# A minibinder for a bacterial GTP-binding protein

The target is a bacterial GTP-binding protein, or possibly one domain of it.

Target sequence: MIQKHILTEEFPEFAEKIHTLKVEDAHFKKLFDEFDELDHEIYRIESDAEPAADETLNDLRVKRVHLKDGIYQYLTSK

Starting binder: SLSEEEELLRAGNLSDFLVRLGDIVGGKGAEELKAKARAYRHDPDAEFVLFVKYAEKNGISKEEAEKYINLMIKVSDPEEAKRLRELKKKYLNR

Predicted structure:
Amino acid sequence: MIQKHILTEEFPEFAEKIHTLKVEDAHFKKLFDEFDELDHEIYRIESDAEPAADETLNDLRVKRVHLKDGIYQYLTSK
Amino acid sequence: SLSEEEELLRAGNLSDFLVRLGDIVGGKGAEELKAKARAYRHDPDAEFVLFVKYAEKNGISKEEAEKYINLMIKVSDPEEAKRLRELKKKYLNR
Repeated sequence: MIQKHILTEEFPEFAEKIHTLKVEDAHFKKLFDEFDELDHEIYRIESDAEPAADETLNDLRVKRVHLKDGIYQYLTSK
Repeated sequence: SLSEEEELLRAGNLSDFLVRLGDIVGGKGAEELKAKARAYRHDPDAEFVLFVKYAEKNGISKEEAEKYINLMIKVSDPEEAKRLRELKKKYLNR
């Protein structure tokens, strides 16, 4: 399934904290923007708007999970 | 054991499977696996990557991991089975 990953929808328990940290914490905002940018790139490839090899797309998908892990650790540590 | 496999297969979805796997196997990262399985429940790709990473940490071979996913596919409804086949191809078949 081709799907955009909206972090406040996928992490409803942290929705308010995400909104706060995006404004108040520059490091968190950087992580959030990196995740969103990568997710847009994956979405373009999956929707055939941009070509990529299968291995490249899988590497991007794994990277997206690593960014999500970093964001999650930030949310649970603060 | 056979009862452990039966317990895992009662999960019904990947999130519950991961929680049960963490409970039954324990080992390295079991509590993190269970917490992330619930937190990432809306992202099957992330959950499957969690499974693969947990399996690697605990010496579960790719063949053993594939066996568990194949069993889940057999007991899952058609939509979930299709999703699991796609995930297995993405992350276990390289």

All structures and binding outcomes here are computed, and none is measured.

## Binder helices 3 and 4 and the loop between them

The predicted binding call for D45M is a loss against the starting design. Asp45, on binder helix 4, only grazes the target's Arg61, Arg64 and Val65, whereas Met45 packs against Arg61 and Val65. The pose shifts, and the binder's loop loses its contacts with target Glu10 and Glu13. An acid may suit this arginine-rich patch better than added nonpolar bulk. The starting design remains the running best.

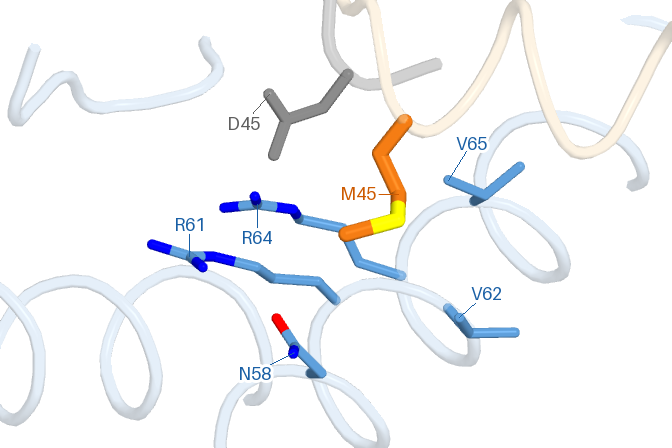
D45M near target Arg61, Arg64 and Val65, with the old side chain in gray, the new one in orange and target residues in blue. Each close-up shows one of several predicted models, with close polar atoms joined by dashes; a bond that most other predictions lack is treated as absent in the text.

When you put A39L/H42F into the binder, predicted affinity falls sharply. Ala39 on helix 3 rests against target Tyr72, and His42 in the loop lies against target Glu10 and Pro12. The mutant has no reliable placement on the target. Leucine may crowd a space that fits a methyl group, or phenylalanine may be a poor neighbor for the acid.

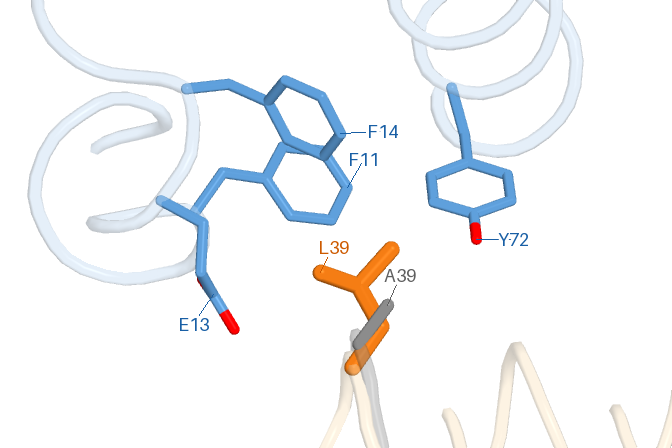
A39L overlaid on the earlier pose, with target Phe11, Glu13, Phe14 and Tyr72.

In summary, L50I is a large predicted setback. Leu50 on helix 4 makes no consistent contact with the target, yet with isoleucine there the binder's position becomes uncertain. The contacts do not explain this. Isoleucine branches close to the backbone and might disturb the binder's own packing.

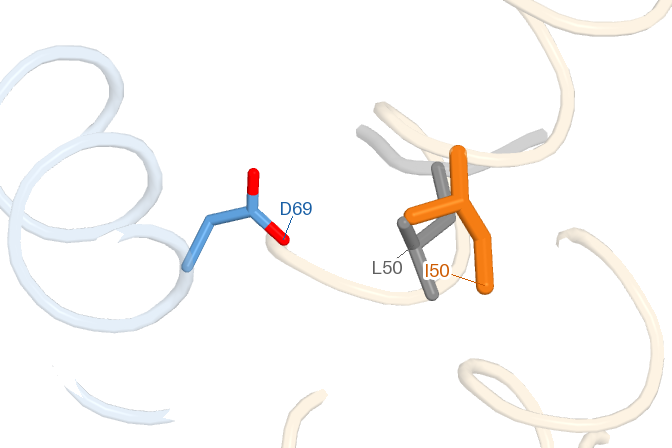
L50I, with target Asp69.

With A35N/R41I, the modelled complex seems much more loosely bound. Ala35 on helix 3 just brushes target Tyr72, while Arg41 in the loop forms a salt bridge with target Glu13. No dependable binding mode emerges for the mutant. Isoleucine cannot make that bridge and asparagine is a weaker helix former than alanine, so either mutation could be responsible.

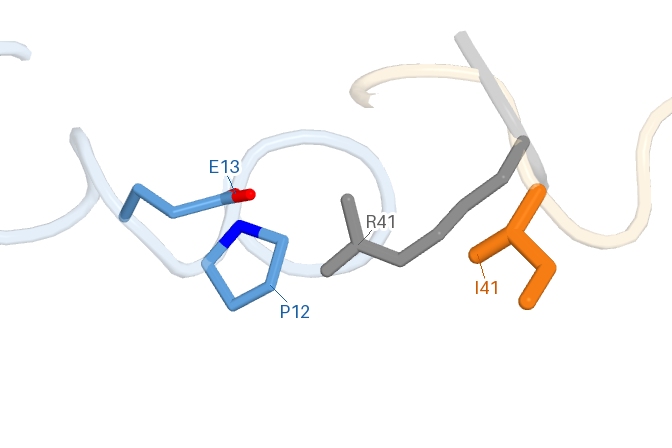
R41I overlaid on the earlier pose, with target Pro12 and Glu13.

## Helix 6 and its partners across the interface

The predicted call for K90R/Y91A, both on helix 6, is a gain. Lys90 makes a backbone hydrogen bond with target Asn58 and packs on target Arg61, bringing like charges together. Arg90 packs on Asn58 without that close approach. Ala91 gives up the tyrosine's contact with target Val62.

Elsewhere, binder Glu79 reaches target Met1 and binder Ala39 meets target Phe11, although binder Arg83 nears target Arg61 and the bridge from binder Arg41 disappears. Removing the large ring may let the helix settle differently, but the two mutations cannot be judged separately. This mutant becomes the running best.

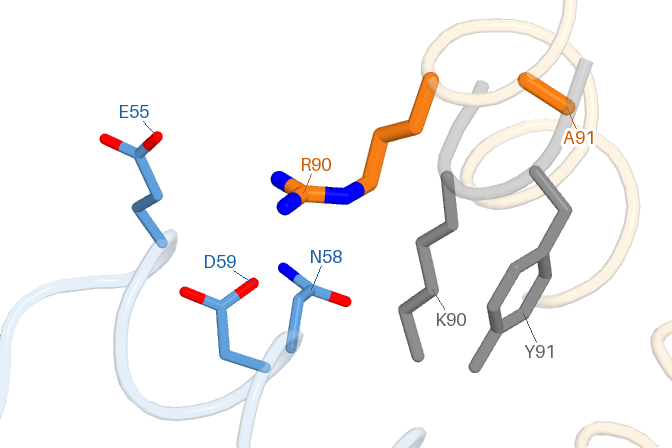
K90R/Y91A with the old binder overlaid on the new pose, beside target Glu55, Asn58 and Asp59.

Putting Y40L/R90M into the running best makes predicted affinity fall steeply. Tyr40 on helix 3 packs against the target's Phe11, Lys68 and Tyr72 and hydrogen-bonds to its Asp69, while Arg90 lies against target Asn58. The mutant cannot be placed with confidence. Leucine has neither the broad ring nor the hydroxyl, which is a plausible cause, though the nonpolar methionine may contribute.

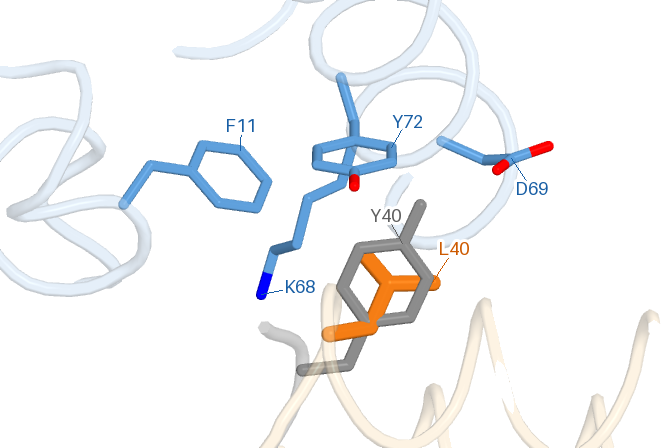
Y40L, with target Phe11, Lys68, Asp69 and Tyr72.

In summary, A35K/R90N is a predicted improvement. Lys35 stays at the margin, as the alanine does, skimming target Tyr72 and now Thr76. Asn90 keeps the packing on target Asn58 with a shorter, neutral side chain, which may suit a polar surface close to target Arg61.

Binder Asp45 and Glu86 gain salt bridges with target Arg64 and Arg61 respectively, and binder Val49 reaches target Val62. These contacts seem to outweigh some lost packing on helix 3. Both mutations are carried into the new running best.

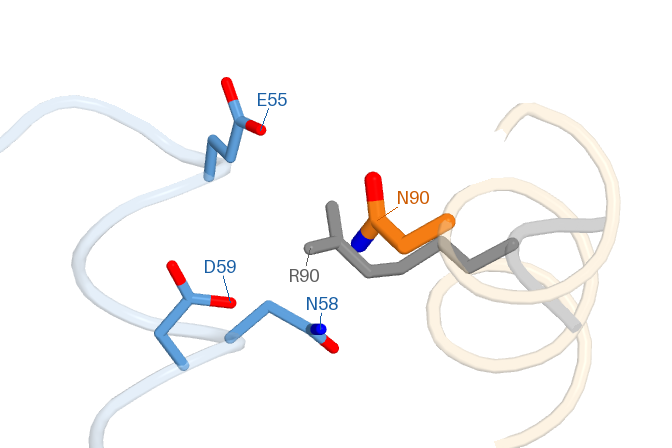
R90N, with target Glu55, Asn58 and Asp59.

With V49F/R83N, the modelled complex seems about as tightly bound. Phe49 on helix 4 covers the same target residues as the valine, Val62 and Val65. Arg83 on helix 6 bridges to target Glu46 but also sits near the like charges of Arg61 and Arg64. Asn83 exchanges all this for a backbone hydrogen bond with Arg61, which also gains a salt bridge from binder Asp45. Gains and losses may cancel, and neither mutation is kept.

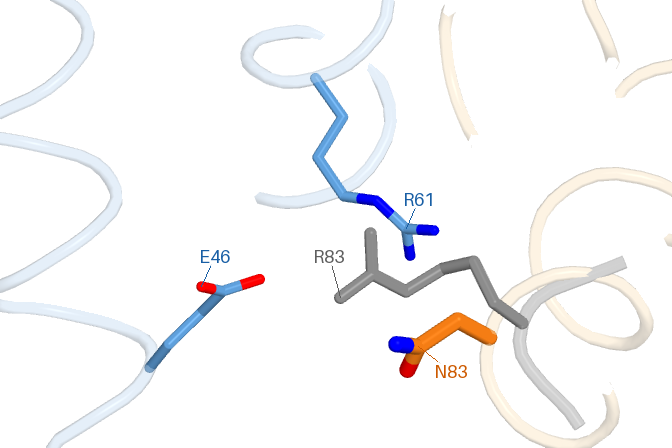
R83N, with target Glu46 and Arg61.

## Residues facing the target helix from Arg61 to Tyr72

The predicted call for K36A/V49I is a heavy loss. Lys36 on helix 3 pairs with target Asp69 and lies along Tyr72, and Val49 sits on target Val62 and Val65. The mutant has no well-defined pose. Alanine removes both the charge and the long chain that serve Lys36's contacts. Since position 49 appears to accommodate phenylalanine, the lysine is the likelier cause, though isoleucine's shape could also matter.

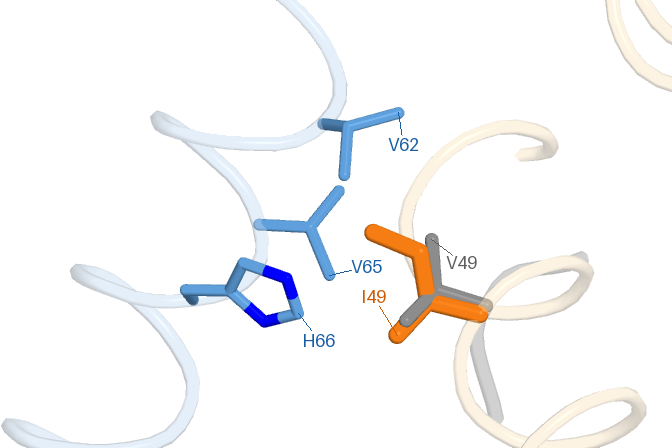
V49I overlaid on the earlier pose, with target Val62, Val65 and His66.

When D45N/K53R goes into the binder, predicted affinity drops a long way. Asp45 packs on target Arg61 and bridges to Arg64, while Lys53, also on helix 4, bridges to target Asp69. How the mutant would dock is unclear. Asparagine keeps the size of aspartate but loses its charge, again suggesting that the acid matters. The bulkier Arg53 may share the blame.

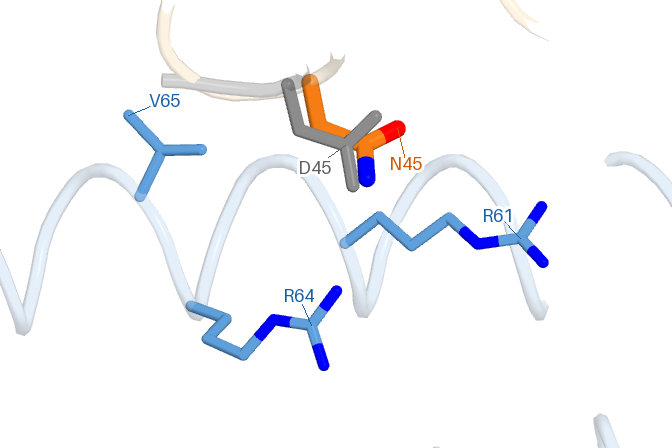
D45N, with target Arg61, Arg64 and Val65.

R83M sums up as a predicted improvement. Met83 gives up the arginine's salt bridge with target Glu46, but it removes a positive charge from beside target Arg61 and Arg64 and makes a backbone hydrogen bond with Arg61. Binder Asp45 now bridges to both arginines, and binder Leu87 packs on target Asn58. Binder Glu86 loses its bridge to Arg61 and ends up near target Asp54.

Relief of repulsion is a likely reason for the gain. Asn83 removes the same charge with no net benefit, so either methionine suits the site better or the accompanying V49F masks the effect. R83M joins the running best.

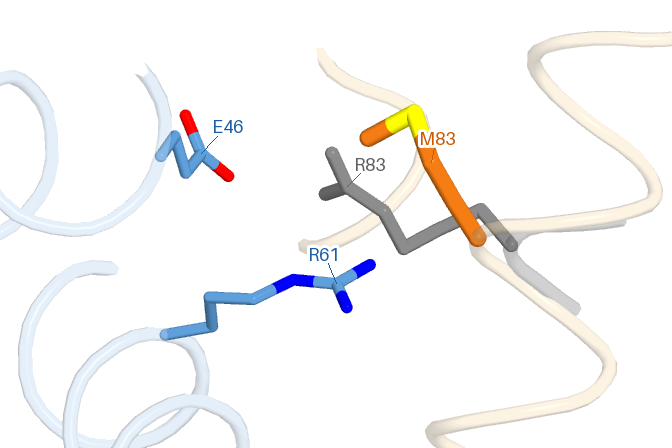
R83M, with target Glu46 and Arg61.

With Y40N/R41K, the modelled complex seems far more loosely bound. Tyr40 packs on target Phe11, Asp69 and Tyr72 and hydrogen-bonds to Asp69, whereas Arg41 by now hardly reaches target Pro12. No convincing pose is found for the mutant. Lysine is a conservative replacement at a marginal position, so suspicion falls on the loss of the aromatic ring, as it does with Leu40.

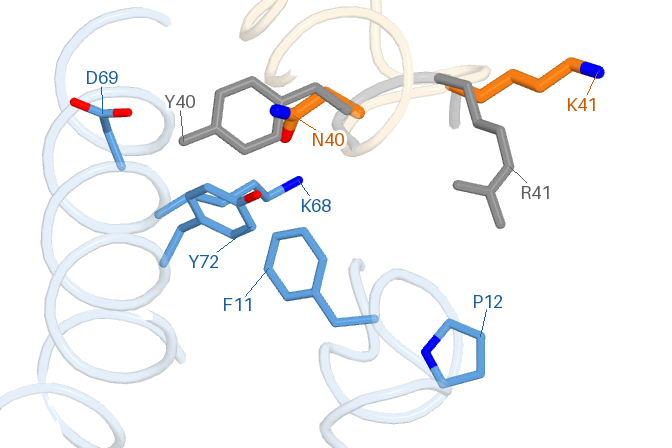
Y40N/R41K overlaid on the earlier pose, with target Phe11, Pro12, Lys68, Asp69 and Tyr72.

The predicted call for R41M/D45Y is a large loss. Arg41 has little contact with the target, but Asp45 pairs with both of the target's arginines at 61 and 64. The mutant's placement is unreliable. Tyrosine puts a bulky, neutral ring where that acid sits, probably the larger problem, although an effect of Met41 on the loop cannot be excluded.

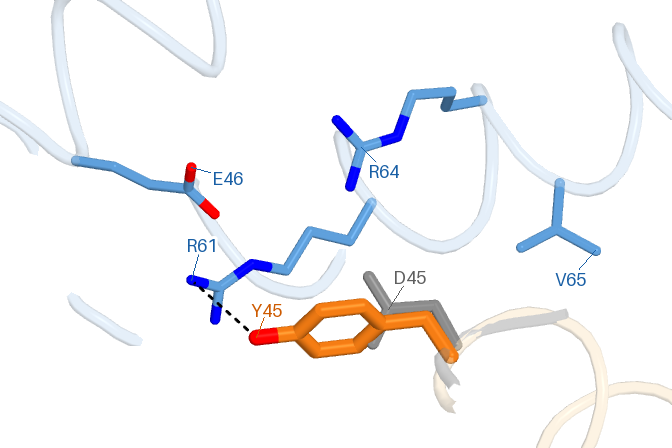
D45Y, with target Glu46, Arg61, Arg64 and Val65.

## Charged positions around the interface

When you put E79Q/E86I into helix 6, predicted affinity falls. Gln79 packs on target Met1 and hydrogen-bonds to its backbone, just as the glutamate does. Ile86 removes an acid from near target Asp54 but makes only glancing contact with Asn58 and Arg61, and binder Leu87 comes off Asn58. That lost packing, or the reduced negative charge facing the target's arginines, may outweigh the relief.

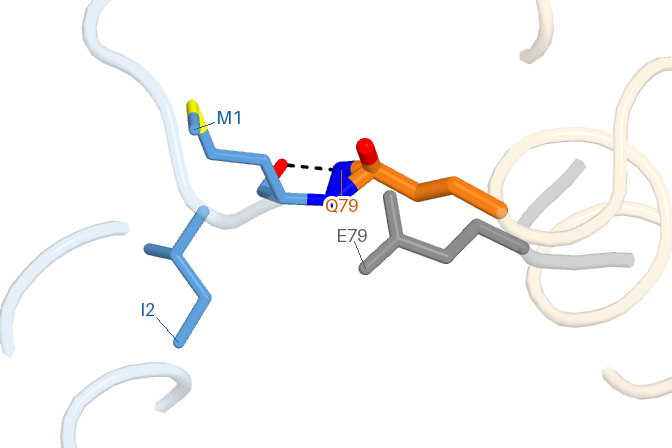
E79Q, with target Met1 and Ile2.

In summary, K53N/E86D is predicted to be neutral. Asn53 loses the lysine's salt bridge with target Asp69 and finds no lasting replacement. The shorter Asp86 no longer sits close to target Asp54 and makes a backbone hydrogen bond with Asn58. Either the effects offset each other or neither matters much. The running best is unchanged.

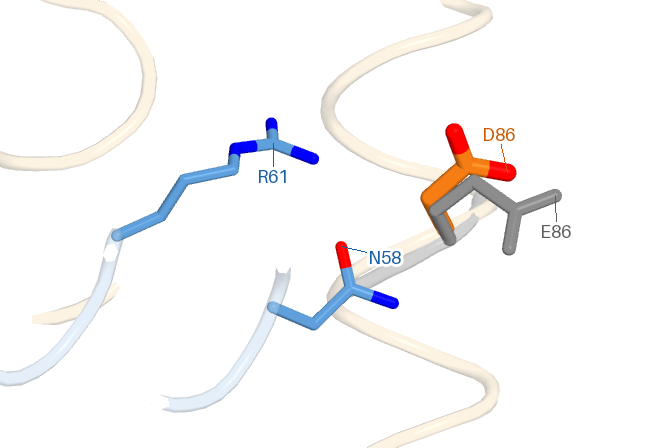
E86D, with target Asn58 and Arg61.

With D43H, the modelled complex seems much less tightly bound. Asp43 in the binder's loop forms a salt bridge with target Lys68, despite lying near the like charge of Glu10. With histidine there, the binder has no trustworthy pose. The bridge appears to be worth more than the repulsion costs, and aspartate may also help shape the loop leading into helix 4.

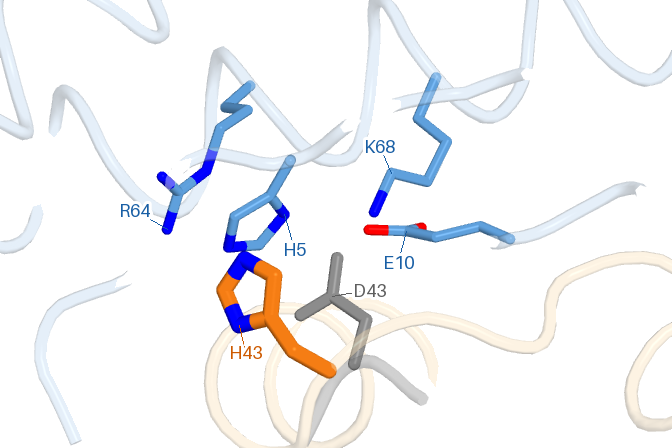
D43H overlaid on the earlier pose, with target His5, Glu10, Arg64 and Lys68.

## The whole interface

The best design overall carries A35K/R83M/K90N/Y91A relative to the start. It is predicted to bind far better, and its interface is modelled with confidence.

Final binder: SLSEEEELLRAGNLSDFLVRLGDIVGGKGAEELKKKARAYRHDPDAEFVLFVKYAEKNGISKEEAEKYINLMIKVSDPEEAKMLRELKKNALNR

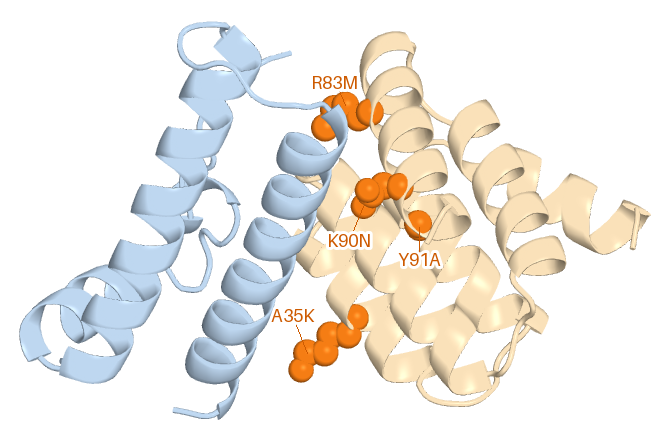
The final complex, with the target in pale blue, the binder in pale orange and side chains that differ from the start as orange spheres.

The predictions favor an aromatic, hydrogen-bonding Tyr40 in the binder against target Phe11, Asp69 and Tyr72, supported by a long, basic Lys36 and a small Ala39. They favor short acids at binder positions 43 and 45, facing target Lys68 and the Arg61/Arg64 pair. Binder Ala46 and Val49 supply nonpolar cover for the target's patch of Val62 and Val65, while the salt bridge from binder Lys53 appears more negotiable.

On helix 6, the favored arrangement keeps positive charge away from target Arg61, with neutral Met83 and Leu87 beside it. A small residue at 91 accompanies polar Asn90, which packs on target Asn58 and hydrogen-bonds to Asp59. Binder Arg94 also pairs with Asp59, and binder Glu79 holds target Met1.

The predictions argue against replacing Asp43, Asp45 or Leu50, each of which is costly to mutate alone. The evidence against changing Lys36, Ala39, Tyr40, Arg41 or His42, or making position 86 nonpolar, comes from paired mutations and is less certain.